# An antibody Fv against a gammaproteobacterial methyltransferase

The starting design was an antibody Fv, made of heavy (HC) and light (LC) variable domains. Its target was a methyltransferase from Gammaproteobacteria, possibly just one domain of it. All structures and effects described here came from computer prediction, not experiment.

Target: WLASEPARILDLCTGSGCIGIGAADVFPEAEVVLADLSFEALEVANQNIERHGLDGRVYSVQGDGFGGLPGQRFDLILSNPP

Starting design: VH: QVQLQHSGGGLEQPGGSLRISCAASGFTVYEYPMSWVRQAPGKGLQWVSTIIPFSDTTHYADSVRGRFTVSRDTSKNMVYLQMNSLRVEDTALYYCVKRRPASAFWGQGTLVTVSS VL: DIQMTQSPATLSVSPGETVTLSCRASQSIKRVLAWYRHKAGQAPMILVSGASKLASGAPARFSGSGYGTEFTLTITSLQSEDFAVYYCLQLKRLLGTFGQGTKVEVK

Folding the sequences together gives this model.
Amino acid sequence: WLASEPARILDLCTGSGCIGIGAADVFPEAEVVLADLSFEALEVANQNIERHGLDGRVYSVQGDGFGGLPGQRFDLILSNPP
Amino acid sequence: QVQLQHSGGGLEQPGGSLRISCAASGFTVYEYPMSWVRQAPGKGLQWVSTIIPFSDTTHYADSVRGRFTVSRDTSKNMVYLQMNSLRVEDTALYYCVKRRPASAFWGQGTLVTVSS
Amino acid sequence: DIQMTQSPATLSVSPGETVTLSCRASQSIKRVLAWYRHKAGQAPMILVSGASKLASGAPARFSGSGYGTEFTLTITSLQSEDFAVYYCLQLKRLLGTFGQGTKVEVK
Repeated sequence: WLASEPARILDLCTGSGCIGIGAADVFPEAEVVLADLSFEALEVANQNIERHGLDGRVYSVQGDGFGGLPGQRFDLILSNPP
Repeated sequence: QVQLQHSGGGLEQPGGSLRISCAASGFTVYEYPMSWVRQAPGKGLQWVSTIIPFSDTTHYADSVRGRFTVSRDTSKNMVYLQMNSLRVEDTALYYCVKRRPASAFWGQGTLVTVSS
Repeated sequence: DIQMTQSPATLSVSPGETVTLSCRASQSIKRVLAWYRHKAGQAPMILVSGASKLASGAPARFSGSGYGTEFTLTITSLQSEDFAVYYCLQLKRLLGTFGQGTKVEVK
């Protein structure tokens, strides 16, 4: 163990949640927040969270990632903006 | 720096109601899964309920579903467990838990006793 | 939901011994499992996270292994503070599930 693993990960503009869900698999101790402005995208993301059984540590939120999460500290921010 | 201060425990009769509380400092309760865990005398640990961050979605153990309600007050940074229709088997030390995937912070708990 | 089964229920051992505790999940939880030591009068202490990662502040004599449904905790060279109850906890789902506990007691 040579580097800290992230404890809280933000997947900004997550879309289907694919990247954030993949990060949750890589980092089994991390909380992952999937943020998107699109309600339709988050419906898909929520289906994927449930299918992978990750509801205990992966959460979706509608917002731009910072406007809905003031004062939040993330150890890793993933972004795939359009 | 994280602290969880419990209150509201005590003695109730079967069928009664009681609200226990957890005051948090060092973090914002809205942003973490907050849970209640209990230990009945001479028994193991039991996960009772969880409230999801950034929403009001809640989950309950089968033994308390329909009788217990977990909630929070973000302005006071408090978590509550409203316990209705209490049964003798609800007698336990109740812990408020700040949940992370593999890291949970626990206070010392509050005792709830249900007896006739 | 996900049931966690621990064995043995009780283990009687002497200080300095090496012991292995087992935990089985009713369905795959991959590696989303934590081990706790619970001493009477104290809050539970995390020992291992992610099935095999030693938690910060946990003594090096603890080690975990496993994936999927079968998990073990090994304690080498038991110390006096290790006579306690040990719990495994699945954290894959929002409603975590503890095993029933393994009591480690002095012989």

Residues are numbered sequentially along each chain, not by an antibody convention. The HC lay against the target's strands. In CDR-H1, the backbone of HC E31 hydrogen-bonded to target R8, and HC Y32 rested on the same arginine. HC P33 and P53 leaned on target Y59.

The LC met mostly loops. LC K30 and R31 lay by target D25 and P28, and LC S49 hydrogen-bonded to target E29. In CDR-L3, LC K92 touched target G53 and G56, LC R93 formed salt bridges with target E50 and D55, and LC L94 lay against that aspartate.

## 1. HC P101R and LC R31T

With HC P101R and LC R31T, the candidate was predicted to bind about as readily as before. In CDR-H3, the proline had made no lasting contact, whereas arginine lay against target E29 and E31 and hydrogen-bonded to the former's backbone. In CDR-L1, the short threonine gave up the old arginine's hold on target D25 and P28. Gain and loss may have cancelled, and the starting sequence remained the working design.

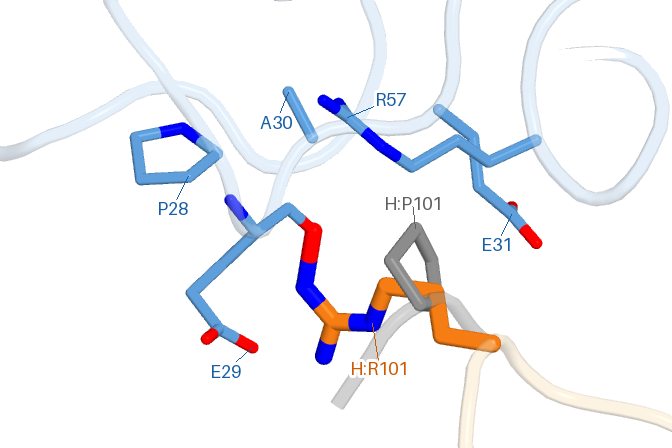
HC P101R near target E29 and E31, with the old side chain gray, the new one orange and target residues blue. These views use one predicted model apiece and draw its polar contacts as dashes; the text follows the consensus of the predictions, so the two can differ.

## 2. LC L94P

What LC L94P did was boost predicted binding. Leucine had touched target D55, while proline reached target G56 as well. HC F54 also settled against target V61, although LC K92 lost its contacts and LC R93 its salt bridge to target E50. Proline restricts the backbone and may have shaped CDR-L3 to suit the target loop. The swap entered the working design.

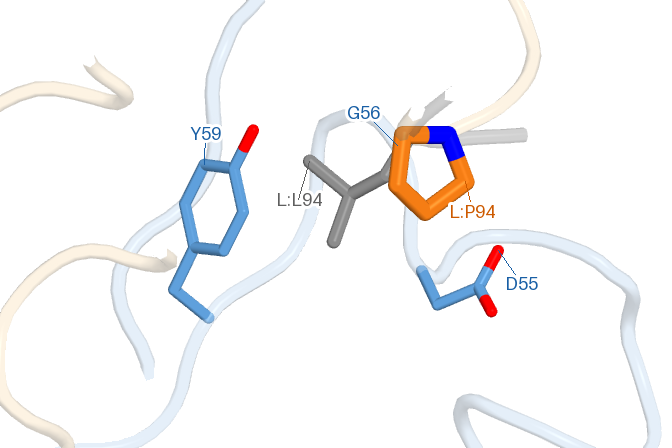
LC L94P beside target D55, G56 and Y59.

## 3. HC E31T and HC P53Y

For HC E31T with HC P53Y, the predicted outcome was a large loss of affinity. The glutamate's backbone had bonded to target R8, and the proline, in CDR-H2, had rested on target Y59. The candidate could not be placed reliably, so its contacts were unknown and neither swap could be singled out. Both were dropped.

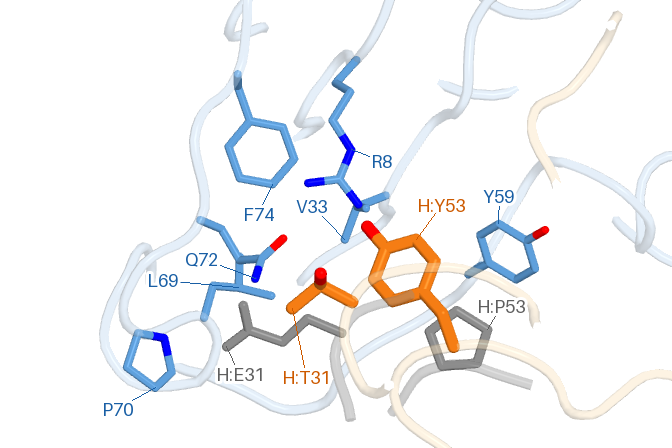
HC E31T and P53Y with target R8, V33 and Y59.

## 4. HC P53I

Carrying HC P53I alone, the Fv was expected to bind far less readily. No dependable placement emerged to show what replaced the proline's contact with target Y59. Isoleucine is also nonpolar, which suggested that proline's compact shape or backbone constraint mattered here. Proline stayed.

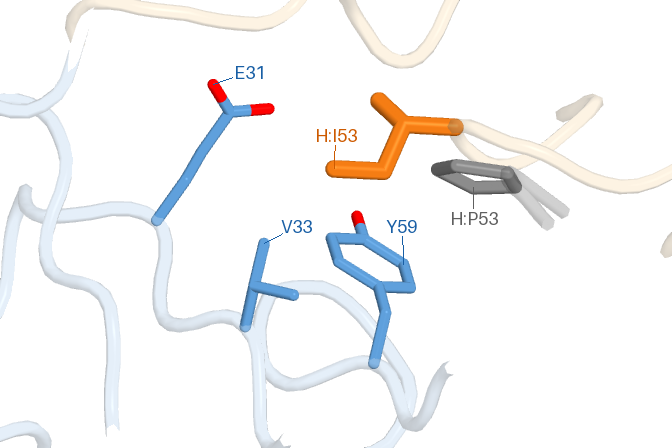
HC P53I near target E31, V33 and Y59.

## 5. LC R31W

The effect of LC R31W was to reduce predicted binding. In the working design, this arginine formed salt bridges with target E5 and E29 and touched target P28. Tryptophan is bulky and uncharged, perhaps a poor match for that acidic patch, but the candidate's position was too uncertain to tell. It was set aside.

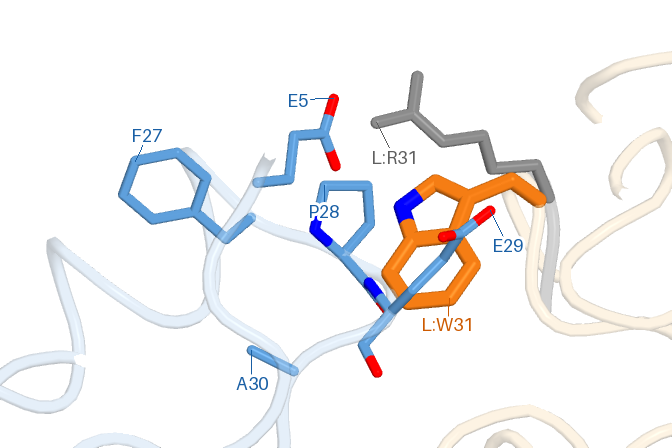
LC R31W, laid onto the earlier design's pose, near target E5, P28 and E29.

## 6. HC F54T and LC G50Y

HC F54T with LC G50Y brought a steep fall in computed affinity. The phenylalanine had covered target V33, V61 and L69, while the glycine, in CDR-L2, only grazed target E29. Threonine might have left the hydrophobic patch exposed, or tyrosine might have crowded the interface. No trustworthy arrangement emerged to decide the matter, and neither swap was kept.

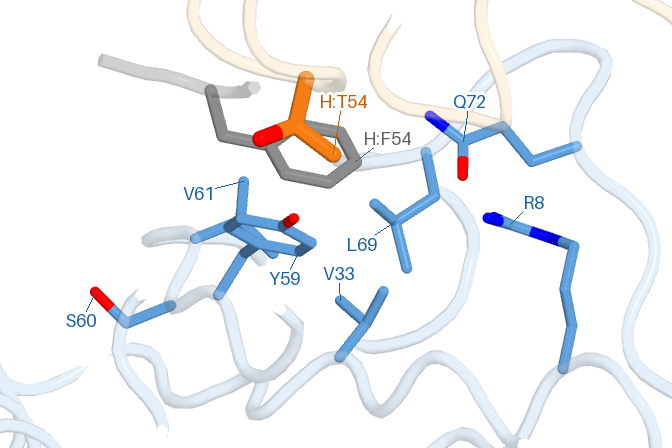
HC F54T near target V33, V61 and L69.

## 7. HC Y32W

With HC Y32W, the candidate was modelled as binding much less readily. Tyrosine had lain against target R8, and the variant had no reliable placement. Both rings can pair with arginine, so tryptophan's greater bulk was a possible cause. The working design kept its tyrosine.

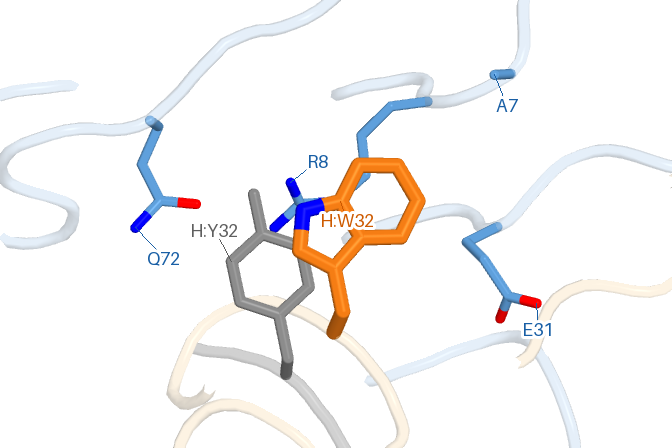
HC Y32W near target A7, R8 and E31.

## 8. HC P53F and LC K53L

Together, HC P53F and LC K53L sharply reduced predicted binding. The swaps removed the proline on target Y59 and a CDR-L2 lysine that formed a salt bridge with target E29. New contacts could not be assigned with confidence. The result matched the earlier replacements of HC P53, leaving the leucine's share unknown. Both were discarded.

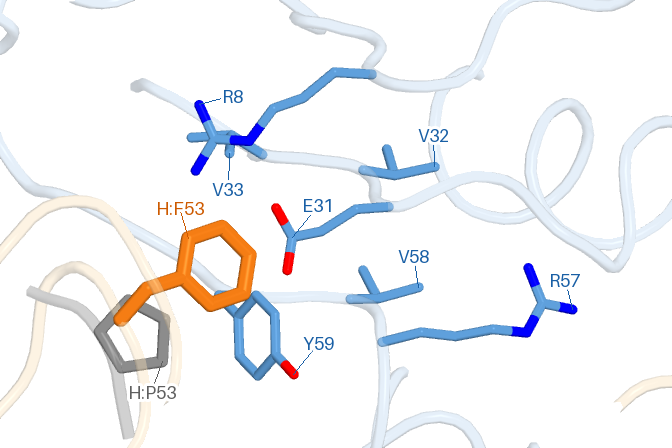
HC P53F, laid onto the earlier design's pose, near target V33 and Y59.

## 9. HC E31F and LC K53N

For HC E31F with LC K53N, the prediction was a heavy loss of affinity. Each swap neutralized a charged residue, the glutamate beside target R8 and the lysine beside target E29. Lost charge complementarity was plausible, but the complex was too uncertain to show it or to separate the swaps. The working design stood.

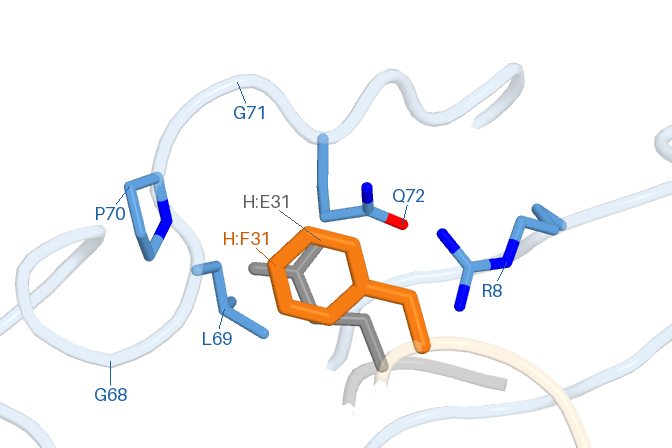
HC E31F near target R8, L69 and Q72.

## 10. HC T58I and LC K53R

Given HC T58I and LC K53R, the Fv was predicted to bind more readily. HC position 58, in CDR-H2, made no persistent contact before or after. The arginine kept the positive charge but only brushed target E5 and E29, without the lysine's salt bridge. Elsewhere, HC F54 reached target F66, and LC K92 regained its backbone hydrogen bond to target G56. The swapped residues' own contacts did not explain the gain, and both were carried forward.

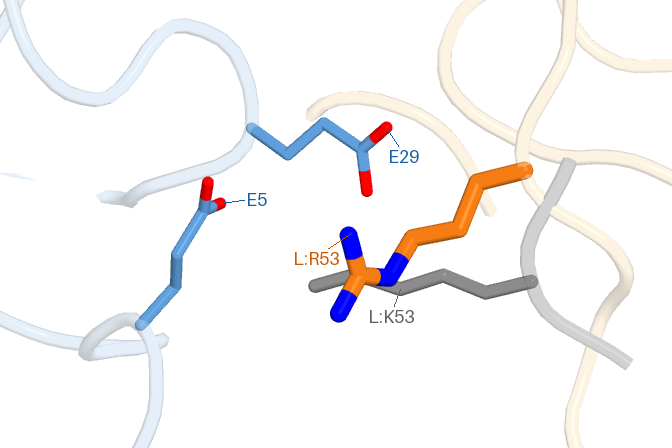
LC K53R beside target E5 and E29.

## 11. HC P101I

What HC P101I did was strengthen computed binding. The proline by now lay against target E29, A30, E31 and R57. Isoleucine kept these contacts except the alanine and added a backbone hydrogen bond to target E31, with which neighboring HC R100 gained a salt bridge. Unlike proline, isoleucine has a backbone NH to donate, which may have helped CDR-H3 meet the strand. The swap joined the working design.

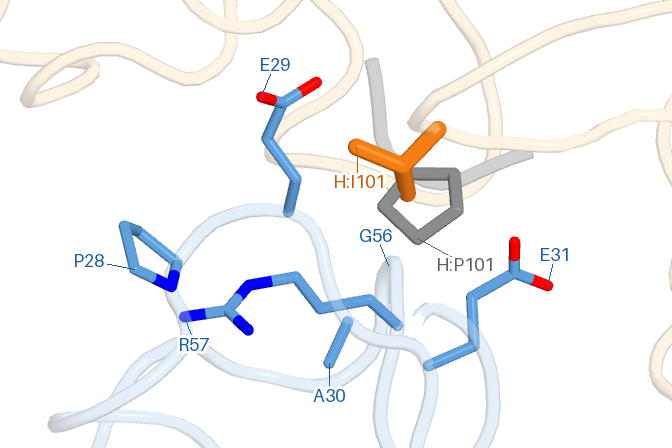
HC P101I among target E29, E31 and R57.

## 12. LC P94R

LC P94R gave a large predicted drop in affinity. Arginine touched target D55 without forming a salt bridge and lost proline's contact with target G56. CDR-H3 contacts changed too, as HC R99 left target G56 for A7 and E31, and HC R100 lost its hold on target E31. Fit apparently mattered more here than opposite charge, and proline was retained.

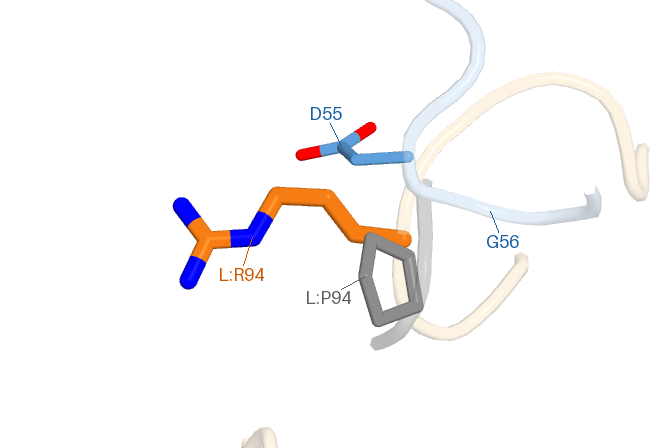
LC P94R beside target D55 and G56.

## 13. HC Y32D

Bearing HC Y32D, the candidate was expected to bind less readily. Aspartate formed a salt bridge with target R8 in place of tyrosine's packing and hydrogen bond. However, the salt bridges from HC E31 to target R73 and from HC R100 to target E31 vanished, and HC R100 came close to the like-charged target R8. The new ion pair seemed a poor substitute for the ring, and was not adopted.

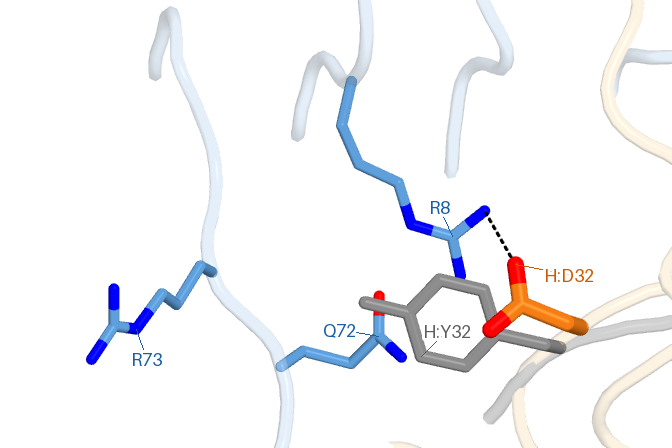
HC Y32D near target R8, Q72 and R73.

## 14. HC I101N

The effect of HC I101N was to cut predicted binding severely. Asparagine touched target A7 and E29, giving up isoleucine's contacts with target E31 and R57, including the backbone hydrogen bond. The HC E31 and R100 salt bridges were also lost. Since asparagine also has a backbone NH, isoleucine's branched, nonpolar side chain probably helped seat the loop. Isoleucine stayed.

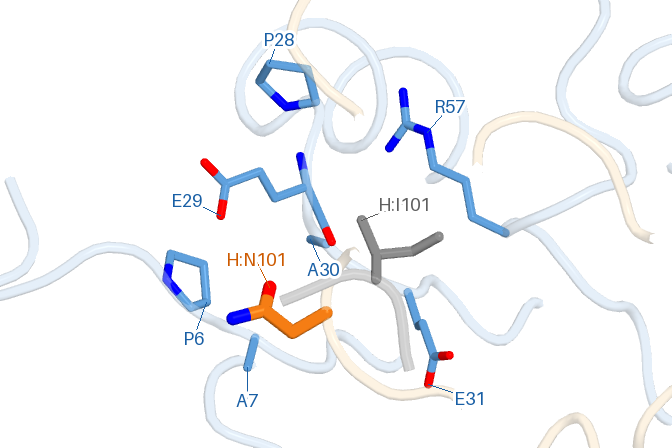
HC I101N near target A7, E29, E31 and R57.

## 15. HC R100Y and LC R31I

For HC R100Y with LC R31I, the predicted outcome was far lower affinity. Tyrosine lay against target R8 and E31 but could not replace arginine's salt bridge to the glutamate, and HC I101 lost hold of that residue too. The LC isoleucine touched target P28 just as arginine had. This pointed toward the HC swap without isolating it, and neither was kept.

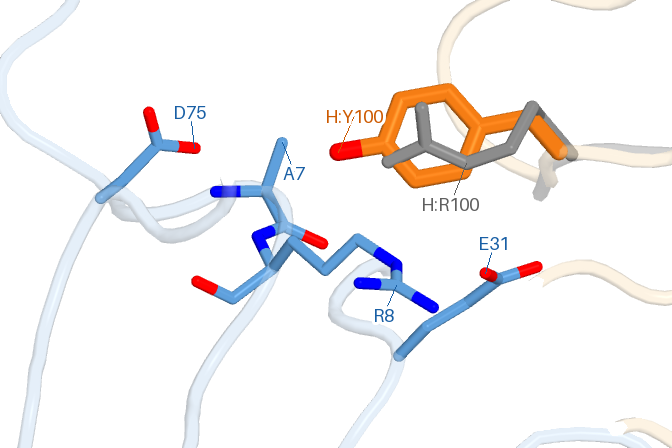
HC R100Y near target R8 and E31.

## The final design and what the target wants

The best design was candidate 11, carrying HC T58I and P101I with LC K53R and L94P. It was predicted to bind far better than the start, with moderate confidence in the modelled interface.

Final design: VH: QVQLQHSGGGLEQPGGSLRISCAASGFTVYEYPMSWVRQAPGKGLQWVSTIIPFSDTIHYADSVRGRFTVSRDTSKNMVYLQMNSLRVEDTALYYCVKRRIASAFWGQGTLVTVSS VL: DIQMTQSPATLSVSPGETVTLSCRASQSIKRVLAWYRHKAGQAPMILVSGASRLASGAPARFSGSGYGTEFTLTITSLQSEDFAVYYCLQLKRPLGTFGQGTKVEVK

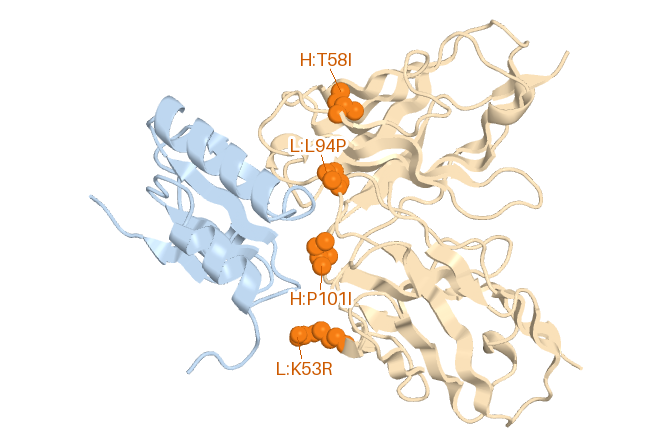
The final complex, with the target pale blue, the binder pale orange and side chains that differ from the start as orange spheres.

The predictions favored close nonpolar packing on the target's strands, with HC P33, I52 and P53 on target Y59 and aromatic HC F54 over target V33, V61 and F66. At target R8 they preferred HC Y32 to either a larger ring or an acid. Around target E31 they favored nonpolar HC I101 beside positively charged HC R100.

On the target's loops, the favored design placed LC P94 against target D55 and G56, with LC R93 supplying the countercharge. It also kept basic LC R31 and R53 near target E29 and acidic HC E31 by target R73, though the evidence for these charges, as for HC F54 and R100, came mostly from paired swaps. The predictions argued against replacing HC P53 with bulkier residues, putting asparagine at HC 101 or tryptophan at LC 31, and adding a charge at the expense of good packing.